Scientist: What surface does this minibinder cover on its target, a bacterial stress-response A/B barrel domain-containing protein?

The target is: MQPVIRHIVLIKFRPELGPDEIAARLDAVVALKDRIDGIVAITTGANNSPERLEKGFRHGFVVDFADSAARDAYLPHPAHVDVGKSLVEAADGGLDGILVFDYEI

The starting binder is: GLSPEEIMEEAISILERLLDSGLSENEFLNIIFDLYDIVKRLLEELRRRLGPEAVSEEEIVRILSEFYRRAMALFREKVERNAQ

Structure prediction before any mutation:
Amino acid sequence: MQPVIRHIVLIKFRPELGPDEIAARLDAVVALKDRIDGIVAITTGANNSPERLEKGFRHGFVVDFADSAARDAYLPHPAHVDVGKSLVEAADGGLDGILVFDYEI
Amino acid sequence: GLSPEEIMEEAISILERLLDSGLSENEFLNIIFDLYDIVKRLLEELRRRLGPEAVSEEEIVRILSEFYRRAMALFREKVERNAQ
Repeated sequence: MQPVIRHIVLIKFRPELGPDEIAARLDAVVALKDRIDGIVAITTGANNSPERLEKGFRHGFVVDFADSAARDAYLPHPAHVDVGKSLVEAADGGLDGILVFDYEI
Repeated sequence: GLSPEEIMEEAISILERLLDSGLSENEFLNIIFDLYDIVKRLLEELRRRLGPEAVSEEEIVRILSEFYRRAMALFREKVERNAQ
């Protein structure tokens, strides 16, 4: 059985973006589950950790893929590329506001 | 005219010539997104002109995916060159 891949993305959104603008971008990520095969689950959220260690990355999402092949097919998929472009445009400092970490579970 | 693959290859060639530029990583990535949109529009126009049997939606998705995969490999190369 192939391991699930957990794809973690943390985002530092530009300070001028309002809550509705942030929600729209995260909702577009959630919608990818219905558009791209191989996604087990997507969750999104705002940081609520009391430890204050988020370092400005106050929102994020997690995508669990059935296996590494599903993750590798997702990344170049045009639906994901469109969402990714929107996230980079919304991030404070572009790529400086996006942190990505993948691991097996 | 250009085939779907030749349209992609022209866009990739532009990115290859920009590897030695003074562009920042963010600027390079934005050019990738701009070229992605241009390639998509040109493929959709080619499909409109020649019909769906000549240029299928499946082929457009495949070409765009391949463009992005190759563009991101060049992006990684740009990051490595800027680090030197």

Colleague: It covers a largely helical patch with adjoining loops. The target offers nonpolar side chains at Leu75, Pro76, Pro78, Val81, Val88 and Leu95, and charges at Asp82 and Lys85. The binder's second and third helices lie against them. All structures and outcomes here are computed, so experiments might show something different.

Scientist: Each step is compared with the reference, the best design so far. What happens with the binder changes p.Leu29Pro and p.Tyr68Ala?

Colleague: Leu29, in helix 2, touches target Val88 and Leu95, while Tyr68, in helix 3, touches target Leu75, Pro76 and Val81. The pair ranks far lower, with no reliable placement on the target. Proline may disrupt the helix and alanine removes a large ring, but their effects cannot be separated.

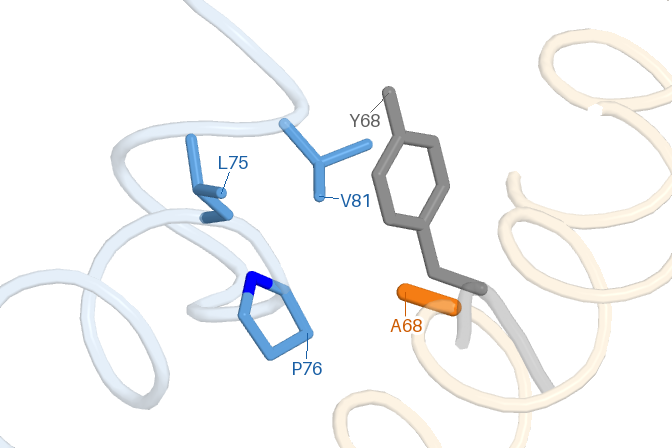
Binder change p.Tyr68Ala, with the old side chain gray, the new one orange, and target Leu75, Pro76 and Val81 blue. Only one of the repeated predictions is pictured each time, with dashes for its possible hydrogen bonds; some don't hold up in repeat predictions, and the text doesn't count them.

Scientist: What about p.Arg69Ala in helix 3?

Colleague: Arg69 only grazes target Pro76. The variant is a poorer predicted binder. Alanine grazes the same proline, and the binder shifts position. The local contacts do not explain the decline.

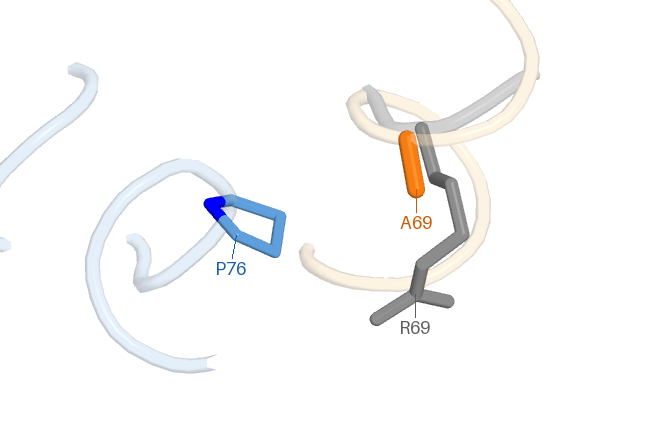
Binder change p.Arg69Ala beside target Pro76.

Scientist: And p.Phe33Leu in helix 2?

Colleague: Phe33 rests against target Lys85 and Val88. This design is less likely to bind, by the model. Leucine keeps only the Lys85 contact, and binder Ser65 loses its hydrogen bond to the target. The smaller side chain probably cannot span the same surface.

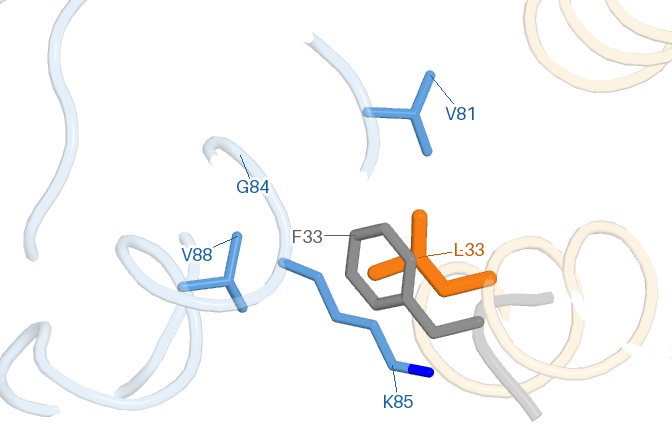
Binder change p.Phe33Leu with target Val81, Gly84, Lys85 and Val88.

Scientist: How does p.Ser65Tyr fare?

Colleague: Ser65, in helix 3, touches target Pro76 and hydrogen-bonds to its backbone. The change ranks lower. Tyrosine meets target Ala73, Pro76 and His77 without that bond, and binder Val61 leaves target Pro78. Binder Asp34 gains a salt bridge to target Lys85, and binder Tyr36 bonds to the Pro76 backbone, but these apparently cannot replace serine's close fit.

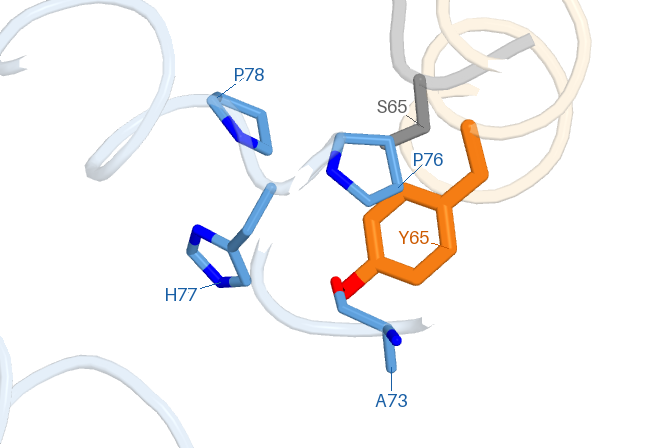
Binder change p.Ser65Tyr with target Ala73, Pro76, His77 and Pro78.

Scientist: What comes of p.Leu29Met with p.Val61Glu?

Colleague: Leu29 contacts target Val88 and Leu95, and Val61, in helix 3, contacts target Pro78. The result is a far better predicted binder and becomes the reference. Met29 touches only Leu95, Glu61 still meets Pro78, and binder Asp37 no longer sits close to the like charge of target Asp82. Reduced repulsion may help, though neither change can be credited alone.

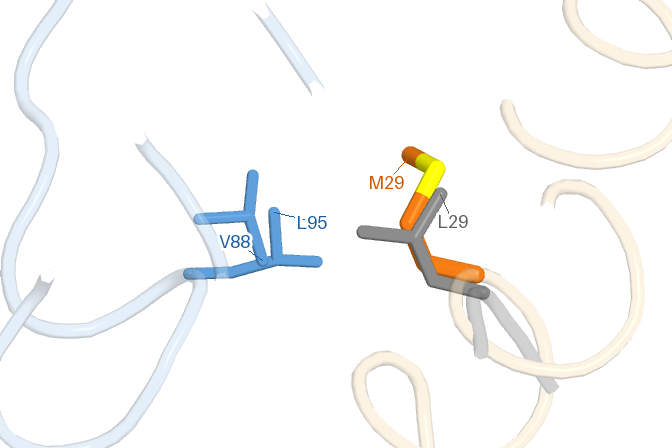
Binder change p.Leu29Met with target Val88 and Leu95.

Scientist: With both carried forward, what does p.Lys40Arg do?

Colleague: Lys40, in helix 2, forms a salt bridge with target Asp82. The variant ranks about the same, so the reference stays. Arginine makes the same bridge, suggesting that either positive side chain serves.

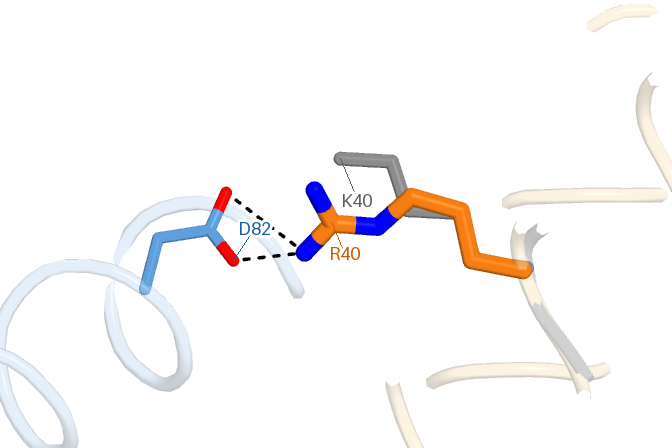
Binder change p.Lys40Arg beside target Asp82.

Scientist: And p.Ser65Phe?

Colleague: Ser65 still hydrogen-bonds to the backbone of target Pro76. By the model, this variant is far less likely to bind. Phenylalanine touches target Ala73 and Pro76 but cannot make the bond. Binder Lys40 also loses target Asp82, and binder Glu61 loses target Pro78. As with tyrosine, the ring seems too bulky for this spot.

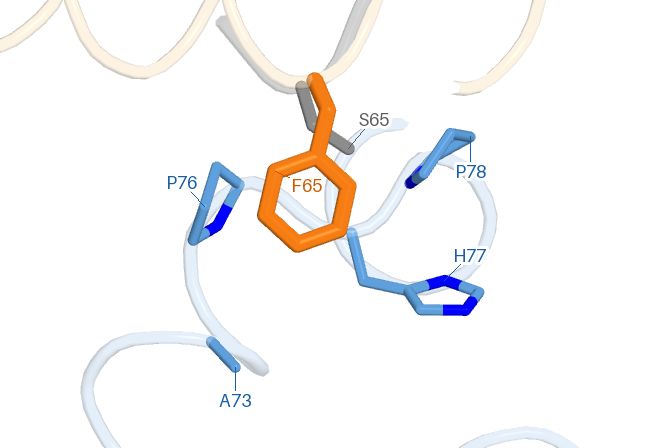
Binder change p.Ser65Phe with target Ala73, Pro76, His77 and Pro78.

Scientist: The next step combines p.Asp37Trp and p.Leu64Phe. What happens?

Colleague: Asp37, in helix 2, pairs with the charge of target Lys85, while Leu64, in helix 3, just brushes target Pro76 and Pro78. The combination ranks far lower. Trp37 lies on target Pro78, Val81 and Asp82, and Phe64 remains peripheral. Binder Phe33 and Asp34 gain contacts, but the binder loses its Lys40 bridge, Glu61 packing and Ser65 hydrogen bond. Added bulk at either position may unsettle the interface.

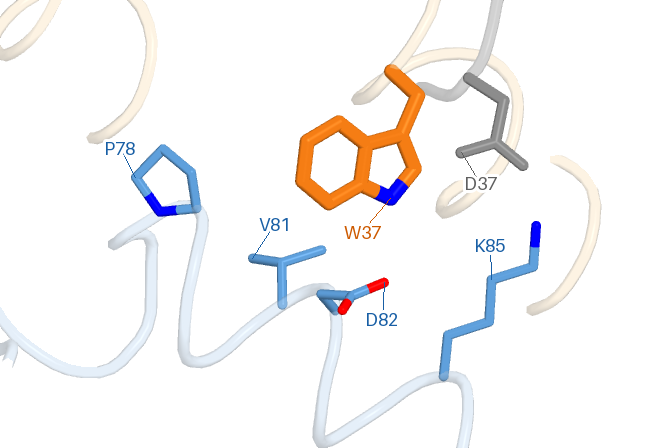
Binder change p.Asp37Trp with target Pro78, Val81, Asp82 and Lys85.

Scientist: What about p.Asn26Met with p.Ser65Leu?

Colleague: Asn26, in helix 2, hydrogen-bonds to the backbone of target Gly93 and Leu95, as Ser65 does at target Pro76. This is a far poorer predicted binder, with no dependable bound arrangement. Neither new side chain can make those bonds, which may loosen both ends of the interface.

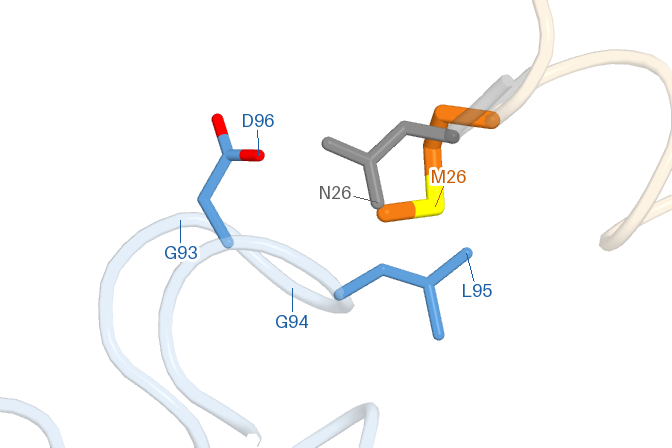
Binder change p.Asn26Met with target Gly93, Gly94, Leu95 and Asp96.

Scientist: And p.Phe33Gln with p.Lys40His?

Colleague: Phe33 covers target Lys85 and Val88, and Lys40 bridges to target Asp82. The design ranks far lower, and its placement is uncertain. Glutamine gives up a nonpolar ring and histidine is mostly uncharged, so either could contribute.

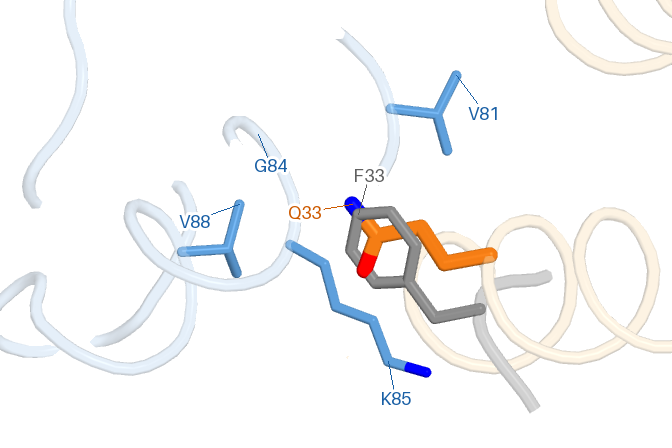
Binder change p.Phe33Gln with target Val81, Gly84, Lys85 and Val88.

Scientist: How do p.Asn26Ile and p.Lys40Leu do together?

Colleague: Asn26 bonds to the backbone of target Gly93 and Leu95, while Lys40 pairs with target Asp82. The model makes binding far less likely and finds no convincing complex. Both replacements are nonpolar, so lost polar interactions are a plausible cause, with each one's share unknown.

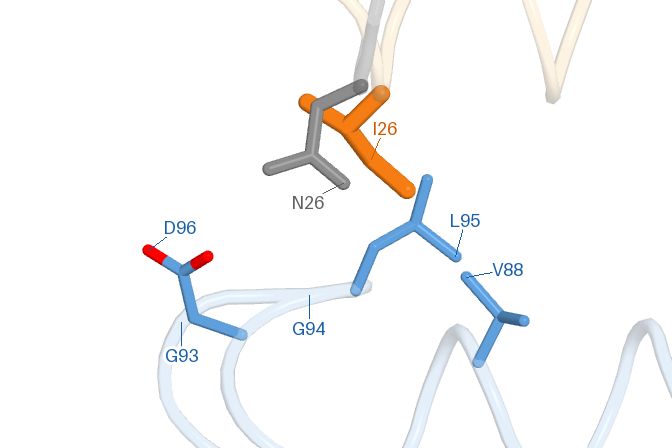
Binder change p.Asn26Ile with target Val88 and Gly93 through Asp96.

Scientist: What does p.Glu59Asp do?

Colleague: Glu59, in helix 3, has no lasting contact with the target. The ranking is essentially unchanged, and the reference stays. Aspartate makes no lasting contact either and keeps the charge, which probably explains the indifference.

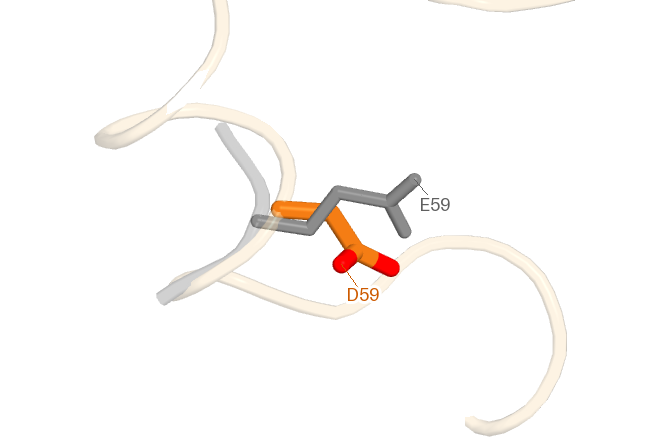
Binder change p.Glu59Asp, with no target residue near enough to draw.

Scientist: And p.Tyr68Leu?

Colleague: Tyr68 lies against target Leu75, Pro76 and Val81. Leucine gives a far poorer predicted binder. It trades target Leu75 for Pro78, and although binder Phe33 gains target Val81, binder Tyr36, Lys40 and Glu61 lose target Val81, Asp82 and Pro78, respectively. The large ring probably helps seat both helices.

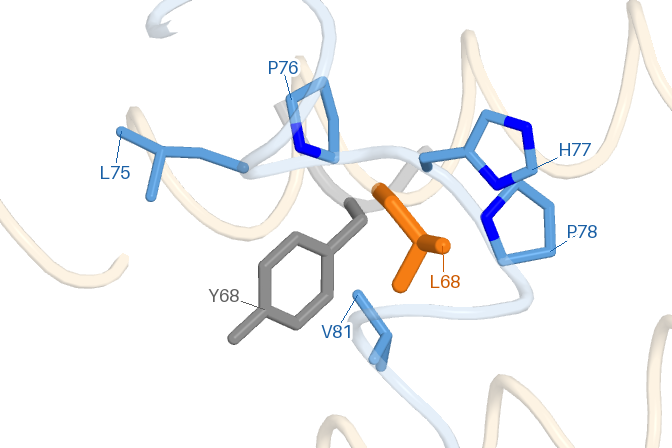
Binder change p.Tyr68Leu with target Leu75 through Pro78 and Val81.

Scientist: What follows from p.Asn26Leu with p.Ser65Met?

Colleague: Asn26 and Ser65 bond to the target backbone at opposite ends of the patch. This pair ranks far lower. Leu26 touches target Gly94 and Met65 touches target Pro76, both without hydrogen bonds. Target Asp82 loses its bridge to binder Lys40 and again lies near binder Asp37. Nonpolar contact seems a poor substitute for the backbone bonds.

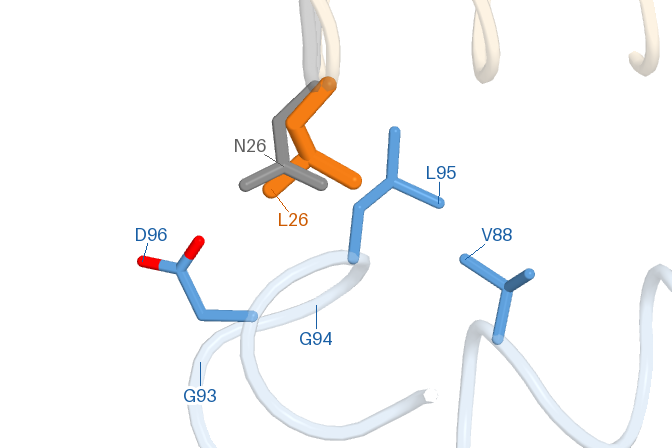
Binder change p.Asn26Leu with target Val88 and Gly93 through Asp96.

Scientist: How about p.Asp37Tyr?

Colleague: Asp37 forms a salt bridge with target Lys85. The variant is more likely to bind, by the model, and becomes the reference. Tyr37 hydrogen-bonds to target Asp82 and leans on Lys85. Binder Phe33 gains target Val81, while binder Lys40 loses its bridge. Tyrosine may suit both charged neighbors, offering a hydroxyl to the acid and a ring to lysine's hydrocarbon stem. Tryptophan made no such bond.

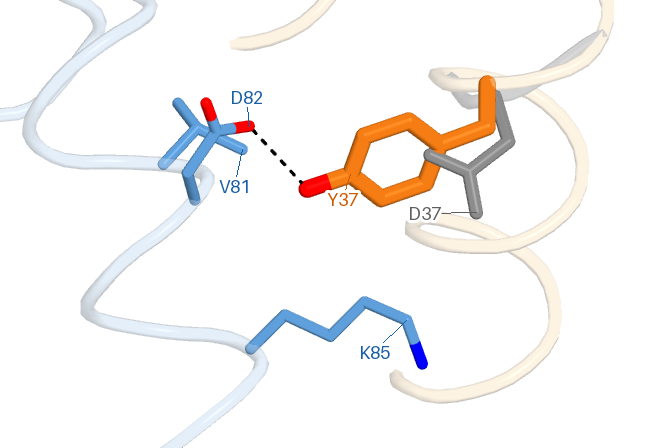
Binder change p.Asp37Tyr with target Val81, Asp82 and Lys85.

Scientist: From that reference, what do p.Lys40Arg and p.Glu66Ala do?

Colleague: Neither Lys40 nor Glu66, in helix 3, now touches the target consistently. The design is about equally likely to bind, by the model, and is not carried forward. Arg40 restores the bridge to target Asp82, while Ala66 makes no stable contact. That bridge may add little once binder Tyr37 engages the same acid.

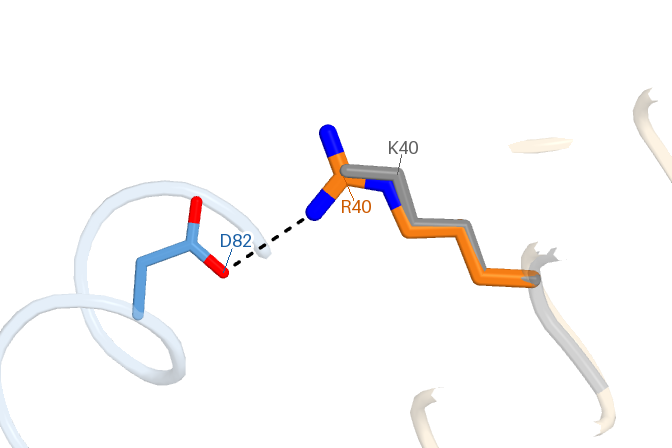
Binder change p.Lys40Arg beside target Asp82.

Scientist: And p.Asn26Met with p.Tyr37Lys?

Colleague: Asn26 bonds to target Gly93 and Leu95, and Tyr37 engages target Asp82 and Lys85. This step ranks far lower and yields no trustworthy placement. Methionine cannot make asparagine's bonds, and the new lysine might be repelled by target Lys85, but neither effect is isolated.

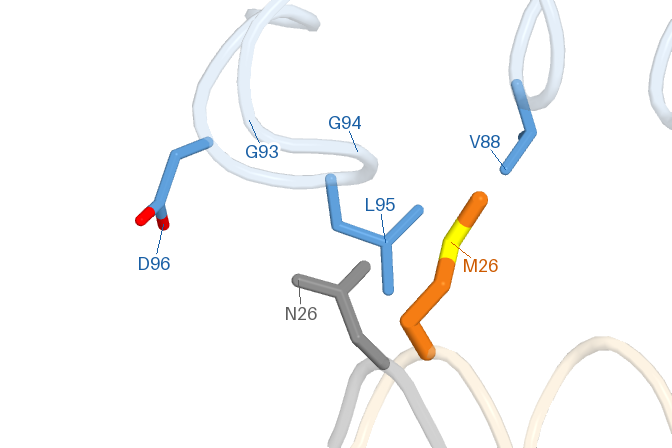
Binder change p.Asn26Met with target Val88 and Gly93 through Asp96.

Scientist: What about p.Phe33Glu with p.Ser65Val?

Colleague: Phe33 now spans target Val81, Lys85 and Val88, and Ser65 bonds to target Pro76. The result is a far poorer predicted binder whose position on the target is unresolved. A charge facing the valines and the loss of serine's hydroxyl could both be costly.

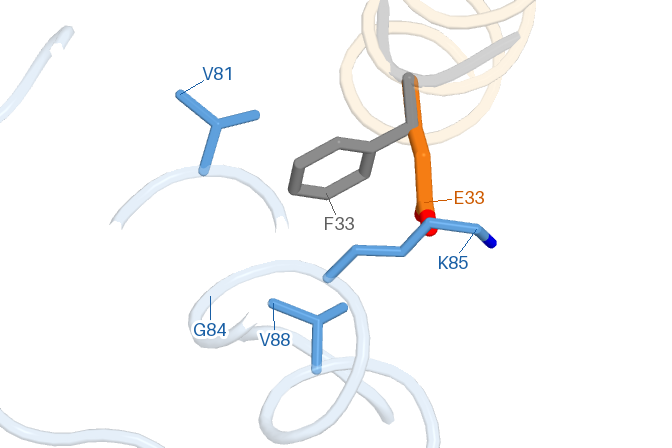
Binder change p.Phe33Glu, laid onto the earlier design's pose, with target Val81, Gly84, Lys85 and Val88.

Scientist: Which design is best overall?

Colleague: The one carrying p.Leu29Met, p.Asp37Tyr and p.Val61Glu. It ranks far higher than the start, and its interface is predicted with confidence.

Its sequence is: GLSPEEIMEEAISILERLLDSGLSENEFMNIIFDLYYIVKRLLEELRRRLGPEAVSEEEIERILSEFYRRAMALFREKVERNAQ

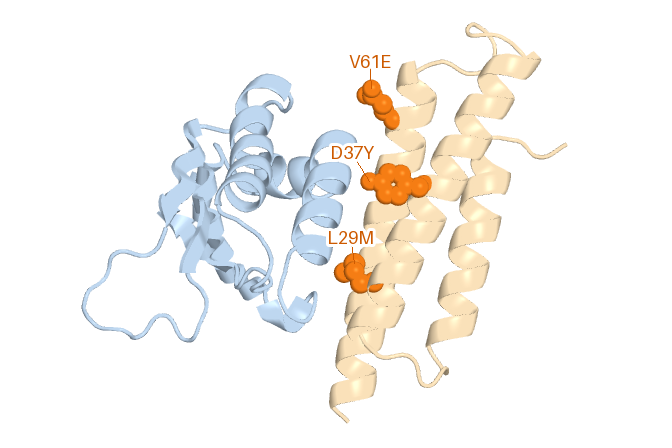
The final complex, with the target pale blue, the binder pale orange, and side chains that differ from the start as orange spheres.

Scientist: So what does this target want from a binder?

Colleague: The predictions favor an aromatic center flanked by small polar side chains that reach the target backbone. Binder Phe33 covers target Val81, Lys85 and Val88, binder Tyr68 covers target Leu75, Pro76 and Val81, and binder Tyr36 also meets Val81. At binder position 37, tyrosine is favored over aspartate opposite target Asp82 and Lys85.

On the flanks, binder Ser65 bonds to target Pro76 and binder Asn26 to target Gly93 and Leu95, though Asn26 is only ever changed alongside another residue. Binder Met29 and Phe75 add nonpolar contact at target Leu95, and binder Glu61 and Arg69 meet target Pro78 and Pro76, respectively. Met29 and Glu61 are supported only as a pair, and binder position 40 accepts lysine or arginine.

The predictions argue against shrinking the binder's rings at 33 and 68, putting bulk at 65, trimming Arg69 to alanine and, less certainly, making 26 nonpolar or placing proline in helix 2.